# Designing a minibinder for a Bacillales DUF4440 protein

The target is a DUF4440 domain-containing protein from Bacillales.

Target sequence: MDETIIIACEERLRSAMLSSNVEVLDELIADDLIFVNQFGQILSKEIDLEAHRSGNLKITEIDILDQRIRLFDMLAVTVTRVTLTGIFGTPFEGEFCYTRVWECRIGKWKIVSGHCSSVA

Starting binder sequence: SKSSPAGRAALKAKLLEKLKTIFLLDEDSAREIIAKWFEANKDDDSDNDEIEEEFMSDMAKAFHGF

The two are predicted to dock like this:
């Protein structure tokens, strides 16, 4: 396995976030996801899908500043630093650093864990 | 400027409803976030409109997704 598959997964995720493509987000995110935000809240997959489905969250720009990938047998860890612009109840923008853990499940890569904090 | 205890309570009630309706948080989680955020920002002398704007921006940043 090489990084190309994980880069494509990350890009597919980025595109789905920008288009609020709930079907693709549902495919890319594991049902048992453990995601932690900068407040230490553990967030469910369904809350994220509903934010997009309701239209409350609208991400208009994600620019990748840096991306690092560590490969293991059936896992990959990505650290992706971005600038991001959107509307979620109010306009917001910032620089963020995502850590995502991807797991290959029967030939499909899914996010099983992650964390995001605001950099600036 | 800092608000009275009554003005601050009214702001927190407004923010609680926004967390529940916009970010879909349960009430206990929303109350915990508000308490922690206001403690962390207790030295901020901004008026209530500015505090609300800062709070909402921080929430949007924290909850925008994976």
């Amino acid at each position: 396995m090489d990084e190309t598959i994980i880069i494509a997964c990350e890009e597919r995720l980025r595109s789905a976030m920008l288009s609020s493509n709930v079907e693709v987000l549902d495919e890319l995110i594991a049902d048992d996801l453990i995601f932690v935000n900068q407040f230490g809240q553990i967030l469910s997959k369904e809350i994220d899908l509903e934010a997009h489905r309701s239209g409350n969250l609208k991400i208009t720009e994600i620019d990748i500043l840096d991306q690092r990938i560590r490969l293991f047998d059936m896992l990959a860890v990505t650290v992706t630093r971005v600038t991001l612009t959107g509307i979620f109840g109010t306009p917001f923008e910032g620089e963020f650093c995502y850590t995502r853990v991807w797991e290959c499940r029967i030939g499909k890569w899914k996010i099983v864990s992650g964390h995001c904090s605001s950099v600036a | 400027s800092k608000s009275s205890p009554a003005g601050r309570a009214a702001l927190k009630a407004k923010l609680l409803e926004k967390l529940k309706t916009i970010f879909l948080l349960d009430e206990d989680s929303a109350r915990e976030i508000i308490a922690k955020w206001f403690e962390a920002n207790k030295d901020d002398d901004s008026d209530n409109d500015e505090i609300e704007e800062e709070f909402m921006s921080d929430m949007a940043k924290a909850f925008h997704g994976f």

All structures and binding effects described here are inferred by computation, not observed in experiments.

## Helix 1 and target F88

What does F23A do to the binder?

Result: The variant is a much poorer predicted binder. In the parent, F23 sits in helix 1 and packs against target F88. Alanine removes the ring, and the binder can no longer be placed with confidence, which suggests that this aromatic contact helps anchor it.

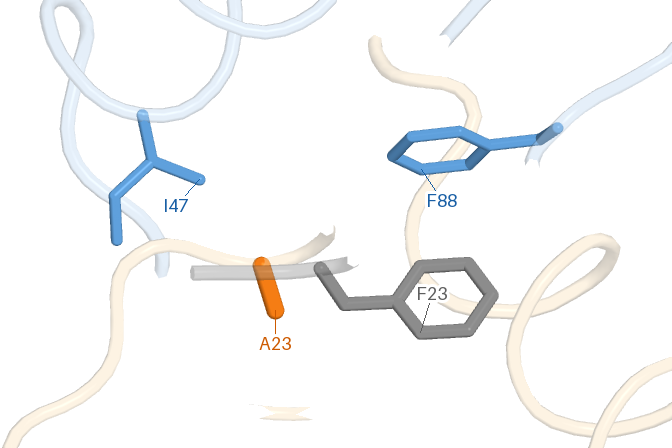
F23A near target I47 and F88, with the old side chain in gray, the new one in orange and target residues in blue. Each close-up shows one of several predicted models, with close polar atoms joined by dashes; some don't hold up in repeat predictions, and the text doesn't count them.

How does F23W compare with the parent?

Result: This is also a much poorer predicted binder, with no reliable bound arrangement. Tryptophan is aromatic but larger than phenylalanine, so the site beside target F88 may depend on ring size and shape.

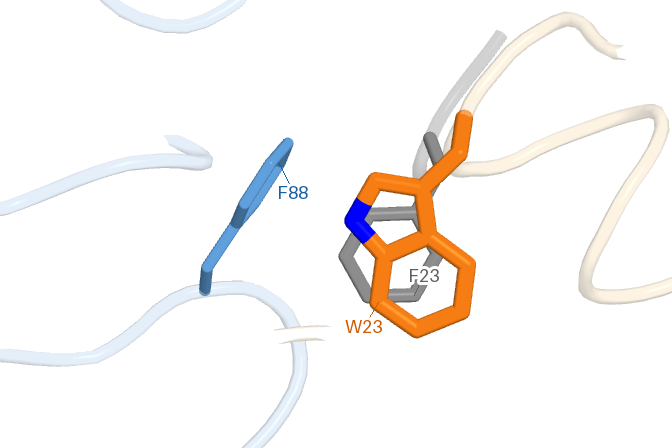
F23W beside target F88.

## Helix 3 and the C-terminal tail

What happens with G65D in the binder's tail?

Result: The mutation gives a poorer predicted binder. Glycine only grazes target F35, D48 and Y98, whereas aspartate rests on F35 and L43. Binder V-terminal packing also shifts: F66 reaches target M17, and H64 stops packing on target Y98. Placing a charge against hydrophobic residues may cost more than the added contact returns.

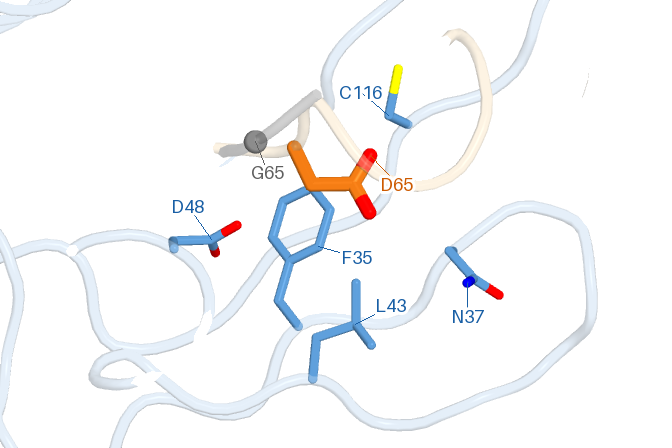
G65D among target F35, N37, L43, D48 and C116.

What is the effect of S57E and K61P together in helix 3?

Result: The pair makes a much poorer predicted binder. In the parent, S57 brushes target T90 and K61 lies against target F92 and F96, but the variant has no dependable binding position. Proline could disrupt the helix, although its effect cannot be separated from that of the glutamate.

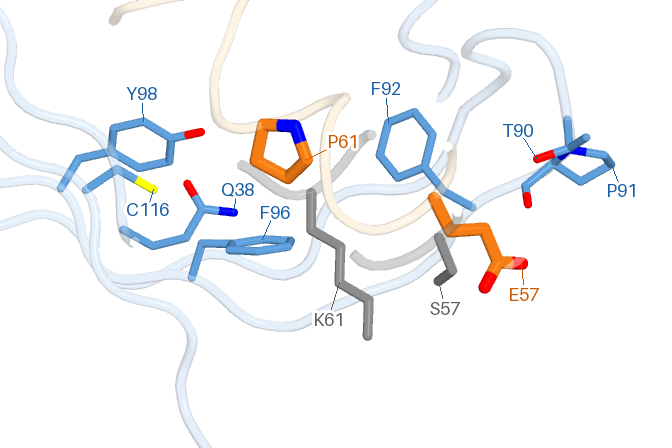
S57E and K61P near target T90, P91, F92 and F96.

And K61Y on its own?

Result: Again the variant is a much poorer predicted binder. Tyrosine might seem a natural partner for target F92 and F96, yet the binder's placement becomes uncertain. A rigid ring may fit poorly where lysine's flexible chain lies.

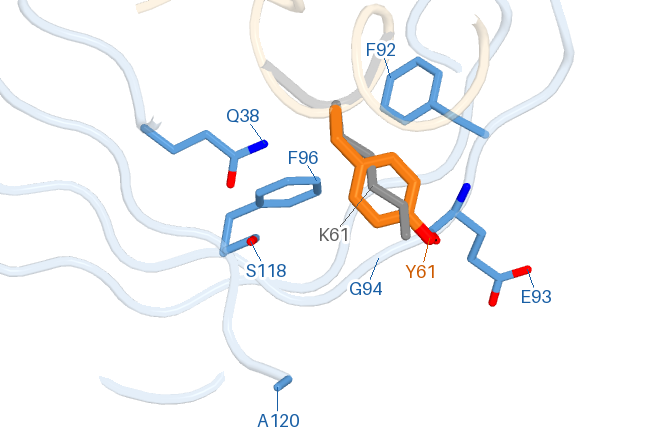
K61Y near target F92, E93 and F96.

How does F66V, at the binder's last residue, fare?

Result: It yields a better predicted binder and becomes the parent. Valine retains the packing on target I29, L33, F35 and D48 and the backbone hydrogen bond to R100. It gives up target K45 but adds a backbone hydrogen bond to D48, while binder H64 loses its packing on target Y98. The smaller hydrophobic side chain may let the chain end settle more comfortably.

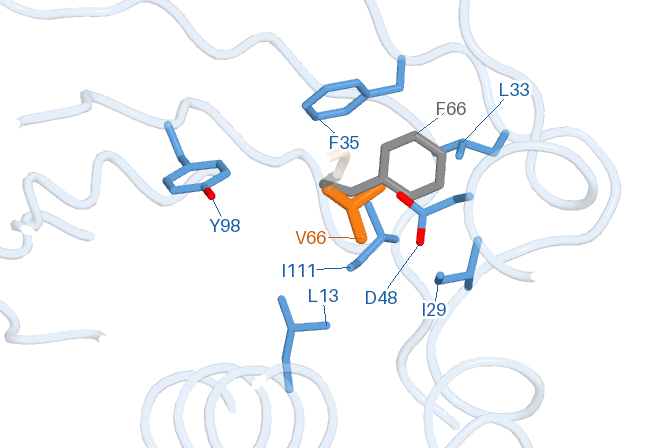
F66V among target I29, L33, F35 and D48.

What follows from combining H64Y and G65Y?

Result: The outcome is a much poorer predicted binder. H64 packs on target L84, F92 and F96 and hydrogen bonds to Y98; Y64 loses that bond and shifts toward C116 and S118. Y65 makes extensive new contacts, including target L43, I47, D48 and F88, but binder A62 loses its backbone hydrogen bond to target N37. The two rings may together push the tail out of position.

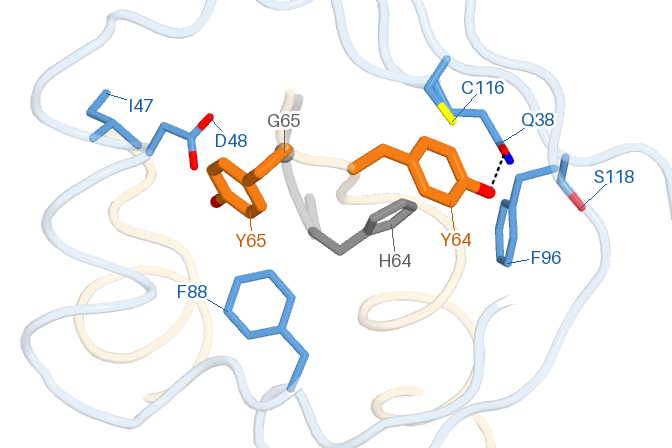
H64Y and G65Y with target I47, D48, F88, F96, C116 and S118.

What do S57V and F63Y do in helix 3?

Result: Together they make a better predicted binder, and both pass into the new parent. Y63 preserves phenylalanine's packing on target F39, Q41 and L43 and adds a hydrogen bond to Q41. V57, like serine, meets the target only lightly, around T90 and F92. Elsewhere, binder I33 gains target F39 and binder M56 gains target G89, while K61 loses target F92. The added hydrogen bond is a plausible benefit, but neither mutation is tested alone.

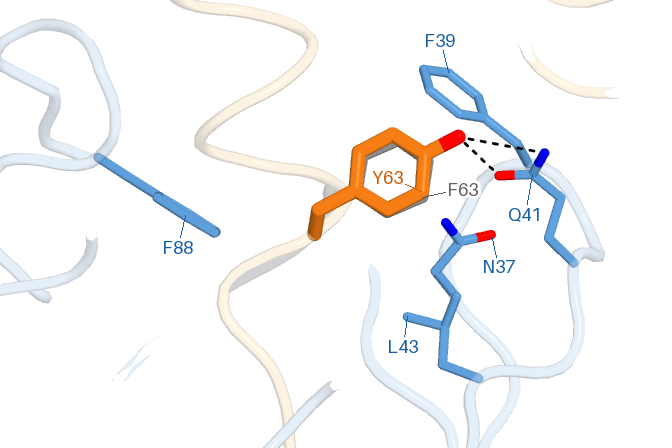
F63Y beside target N37, F39, Q41 and L43.

What changes with H64L in the tail?

Result: The variant is an equally good predicted binder, more or less, and the parent stays. Leucine still packs on target F92 and F96 but loses histidine's packing and hydrogen bond with Y98. The backbone of binder G65 bonds to Y98 instead, which may compensate.

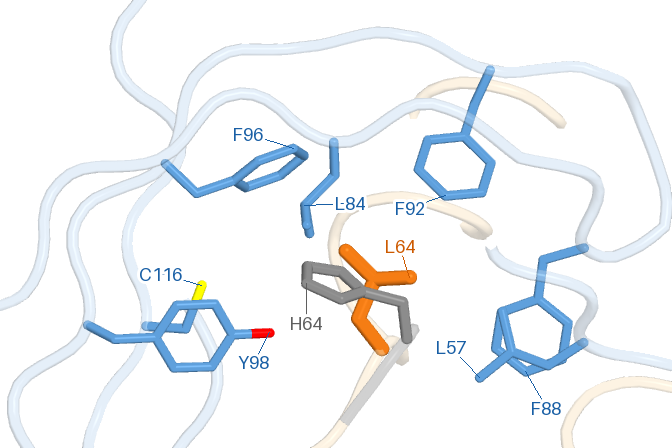
H64L near target F92, F96 and Y98.

## Contacts across the helices and the loop at position 24

How does the binder respond to F23K with A62L?

Result: It becomes a much poorer predicted binder, with no trustworthy placement on the target. Lysine replaces the ring that meets target F88. Leucine adds bulk in helix 3, where A62 lies against target Q38 and F39 and its backbone bonds to N37. Losing F23 could be enough, given the earlier variants there, so the role of A62L remains unclear.

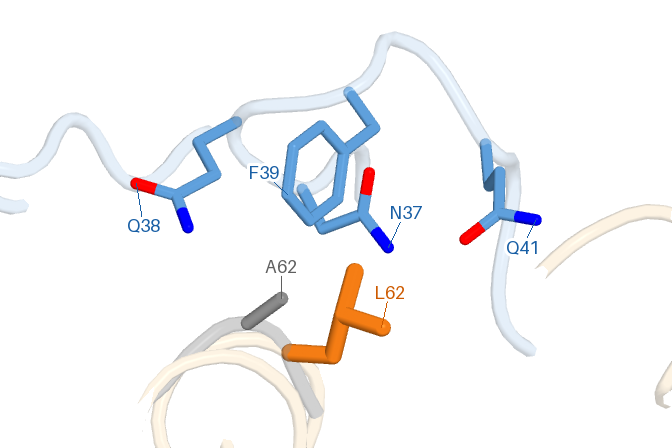
A62L beside target N37, Q38, F39 and Q41.

What about F23Y with K61R?

Result: These give a poorer predicted binder. Y23 still packs on target F88 and adds a hydrogen bond to its backbone. R61 keeps target F96, adds F92 and bonds to the backbone of E93. However, binder A62 loses its bond to target N37, and binder M56 loses target G89. The new bonds may come at the expense of the fit of helix 3, though neither mutation can be singled out.

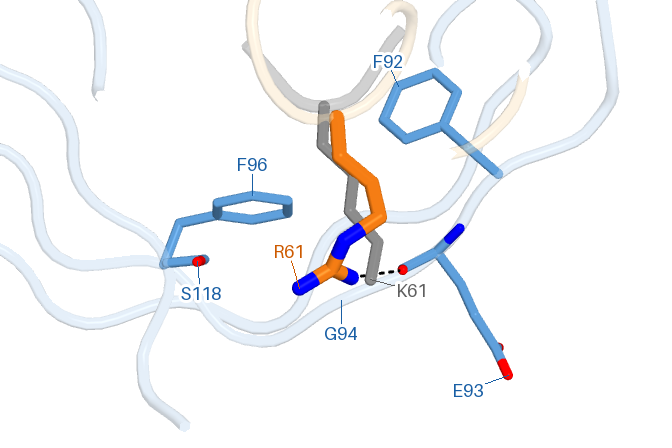
K61R near target F92, E93 and F96.

Where do I33T and M56I leave the design?

Result: It is a comparable predicted binder, so neither mutation is kept. In helix 2, binder I33 packs on target F39 and Q41, and threonine trades this for a hydrogen bond to Q41. In helix 3, I56 covers target G89 and T90 just as methionine does. The gains and losses appear to balance.

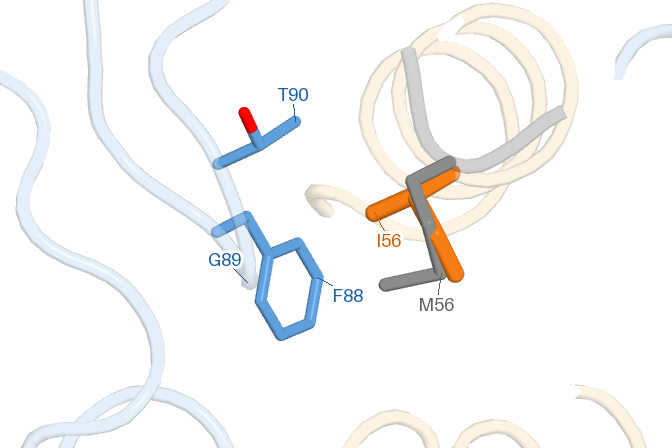
M56I beside target F88, G89 and T90.

What does L24F do in the loop after helix 1?

Result: The variant is neither a clearly better nor a clearly poorer predicted binder, and L24 remains. Phenylalanine keeps leucine's contact with target E50 and extends to S54. Binder I22 gains a backbone hydrogen bond to target N56, while binder M56 loses target G89. These polar neighbors probably offer little reward for a larger hydrophobic group.

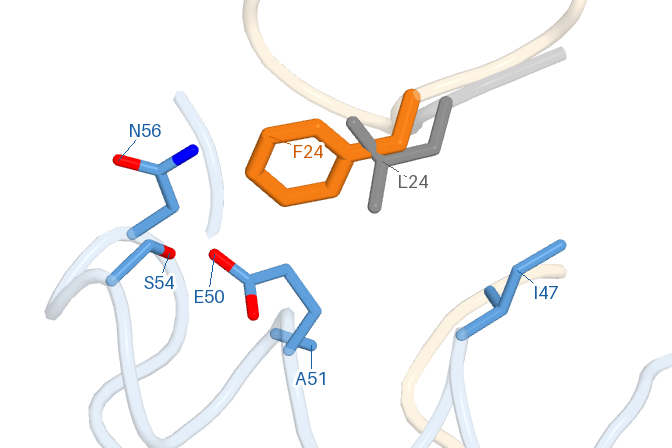
L24F near target E50, S54 and N56.

## Around the junction of helix 3 and the tail

How do A62E and G65W perform together?

Result: A much poorer predicted binder emerges. E62 still contacts target Q38 and F39 but lacks alanine's backbone bond to N37. W65 presses on target D48 and F88, where glycine makes little or no contact, and binder Y63 loses both its packing and its hydrogen bond with target Q41. The added bulk may displace this segment, with the share of each mutation unknown.

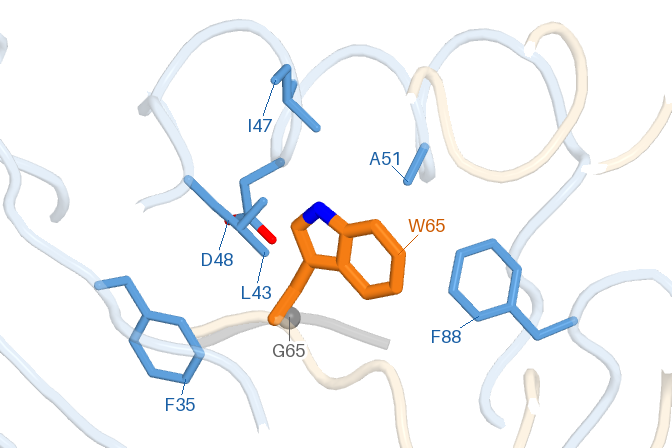
G65W among target F35, L43, I47, D48 and F88.

What comes of I33S with K61M?

Result: This combination is a poorer predicted binder. Like threonine, S33 exchanges packing on target F39 and Q41 for a hydrogen bond to Q41. M61 keeps target F96 and adds F92, while binder M56 loses target G89. Serine's small size or the loss of lysine's charge could matter, but the contacts do not settle the cause.

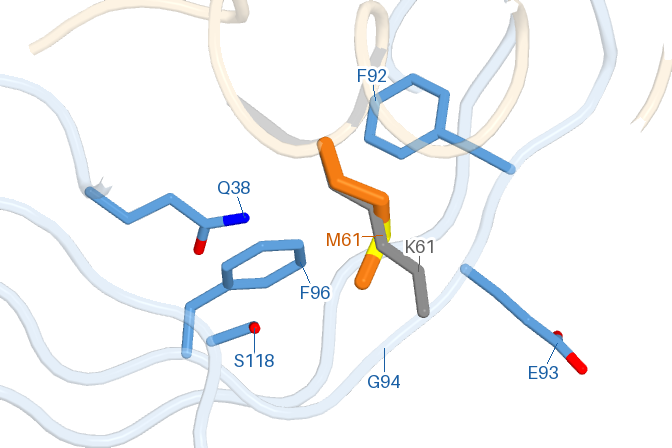
K61M near target F92, E93 and F96.

What is the effect of G65L?

Result: Leucine here makes a poorer predicted binder. Unlike glycine, it packs firmly on target F35, L43, I47 and D48, and its backbone bonds to Y98. Next door, binder V66 loses target L33 and its backbone bond to D48. Since every variant replacing G65 falls behind its parent, whether with a charged, aromatic or aliphatic residue, the tail probably needs glycine's small size or flexibility.

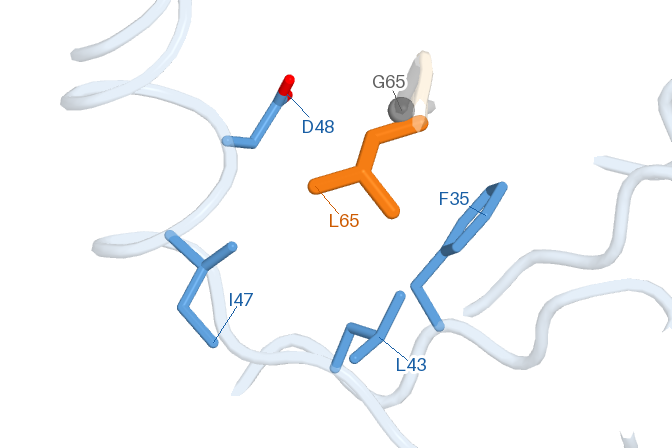
G65L against target F35, L43, I47 and D48.

## What this target wants from a binder

The best design carries S57V, F63Y and F66V. It is a much better predicted binder than the starting design, and its interface is modelled with confidence.

Best binder sequence: SKSSPAGRAALKAKLLEKLKTIFLLDEDSAREIIAKWFEANKDDDSDNDEIEEEFMVDMAKAYHGV

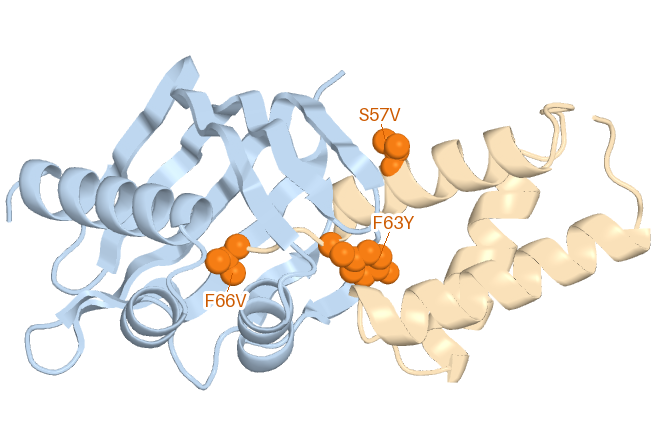
The final complex, with the target in pale blue, the binder in pale orange and the side chains that differ from the start as orange spheres.

The predictions favor a largely hydrophobic interface supported by a few hydrogen bonds. Binder I22, F23 and A60 gather around target F88, with phenylalanine preferred at 23. Binder I33, M59, A62 and Y63 cover target F39. Tyrosine at 63, introduced alongside valine at 57, also bonds to target Q41, while the backbone of A62 bonds to target N37.

Against target F96, the predictions favor lysine at binder position 61, with histidine or leucine at 64. The tail does best with glycine at 65 and a compact valine at 66, which meets target I29, L33 and F35. There is some latitude for phenylalanine at 24, and for threonine at 33 paired with isoleucine at 56.

The predictions argue against alanine or tryptophan at 23, tyrosine at 61 and added side chains at 65. Proline at 61 and larger residues at 62 are suspect, though seen only in double mutants. On this target, extra contacts are often not worth disturbing the packing and hydrogen bonds already in place.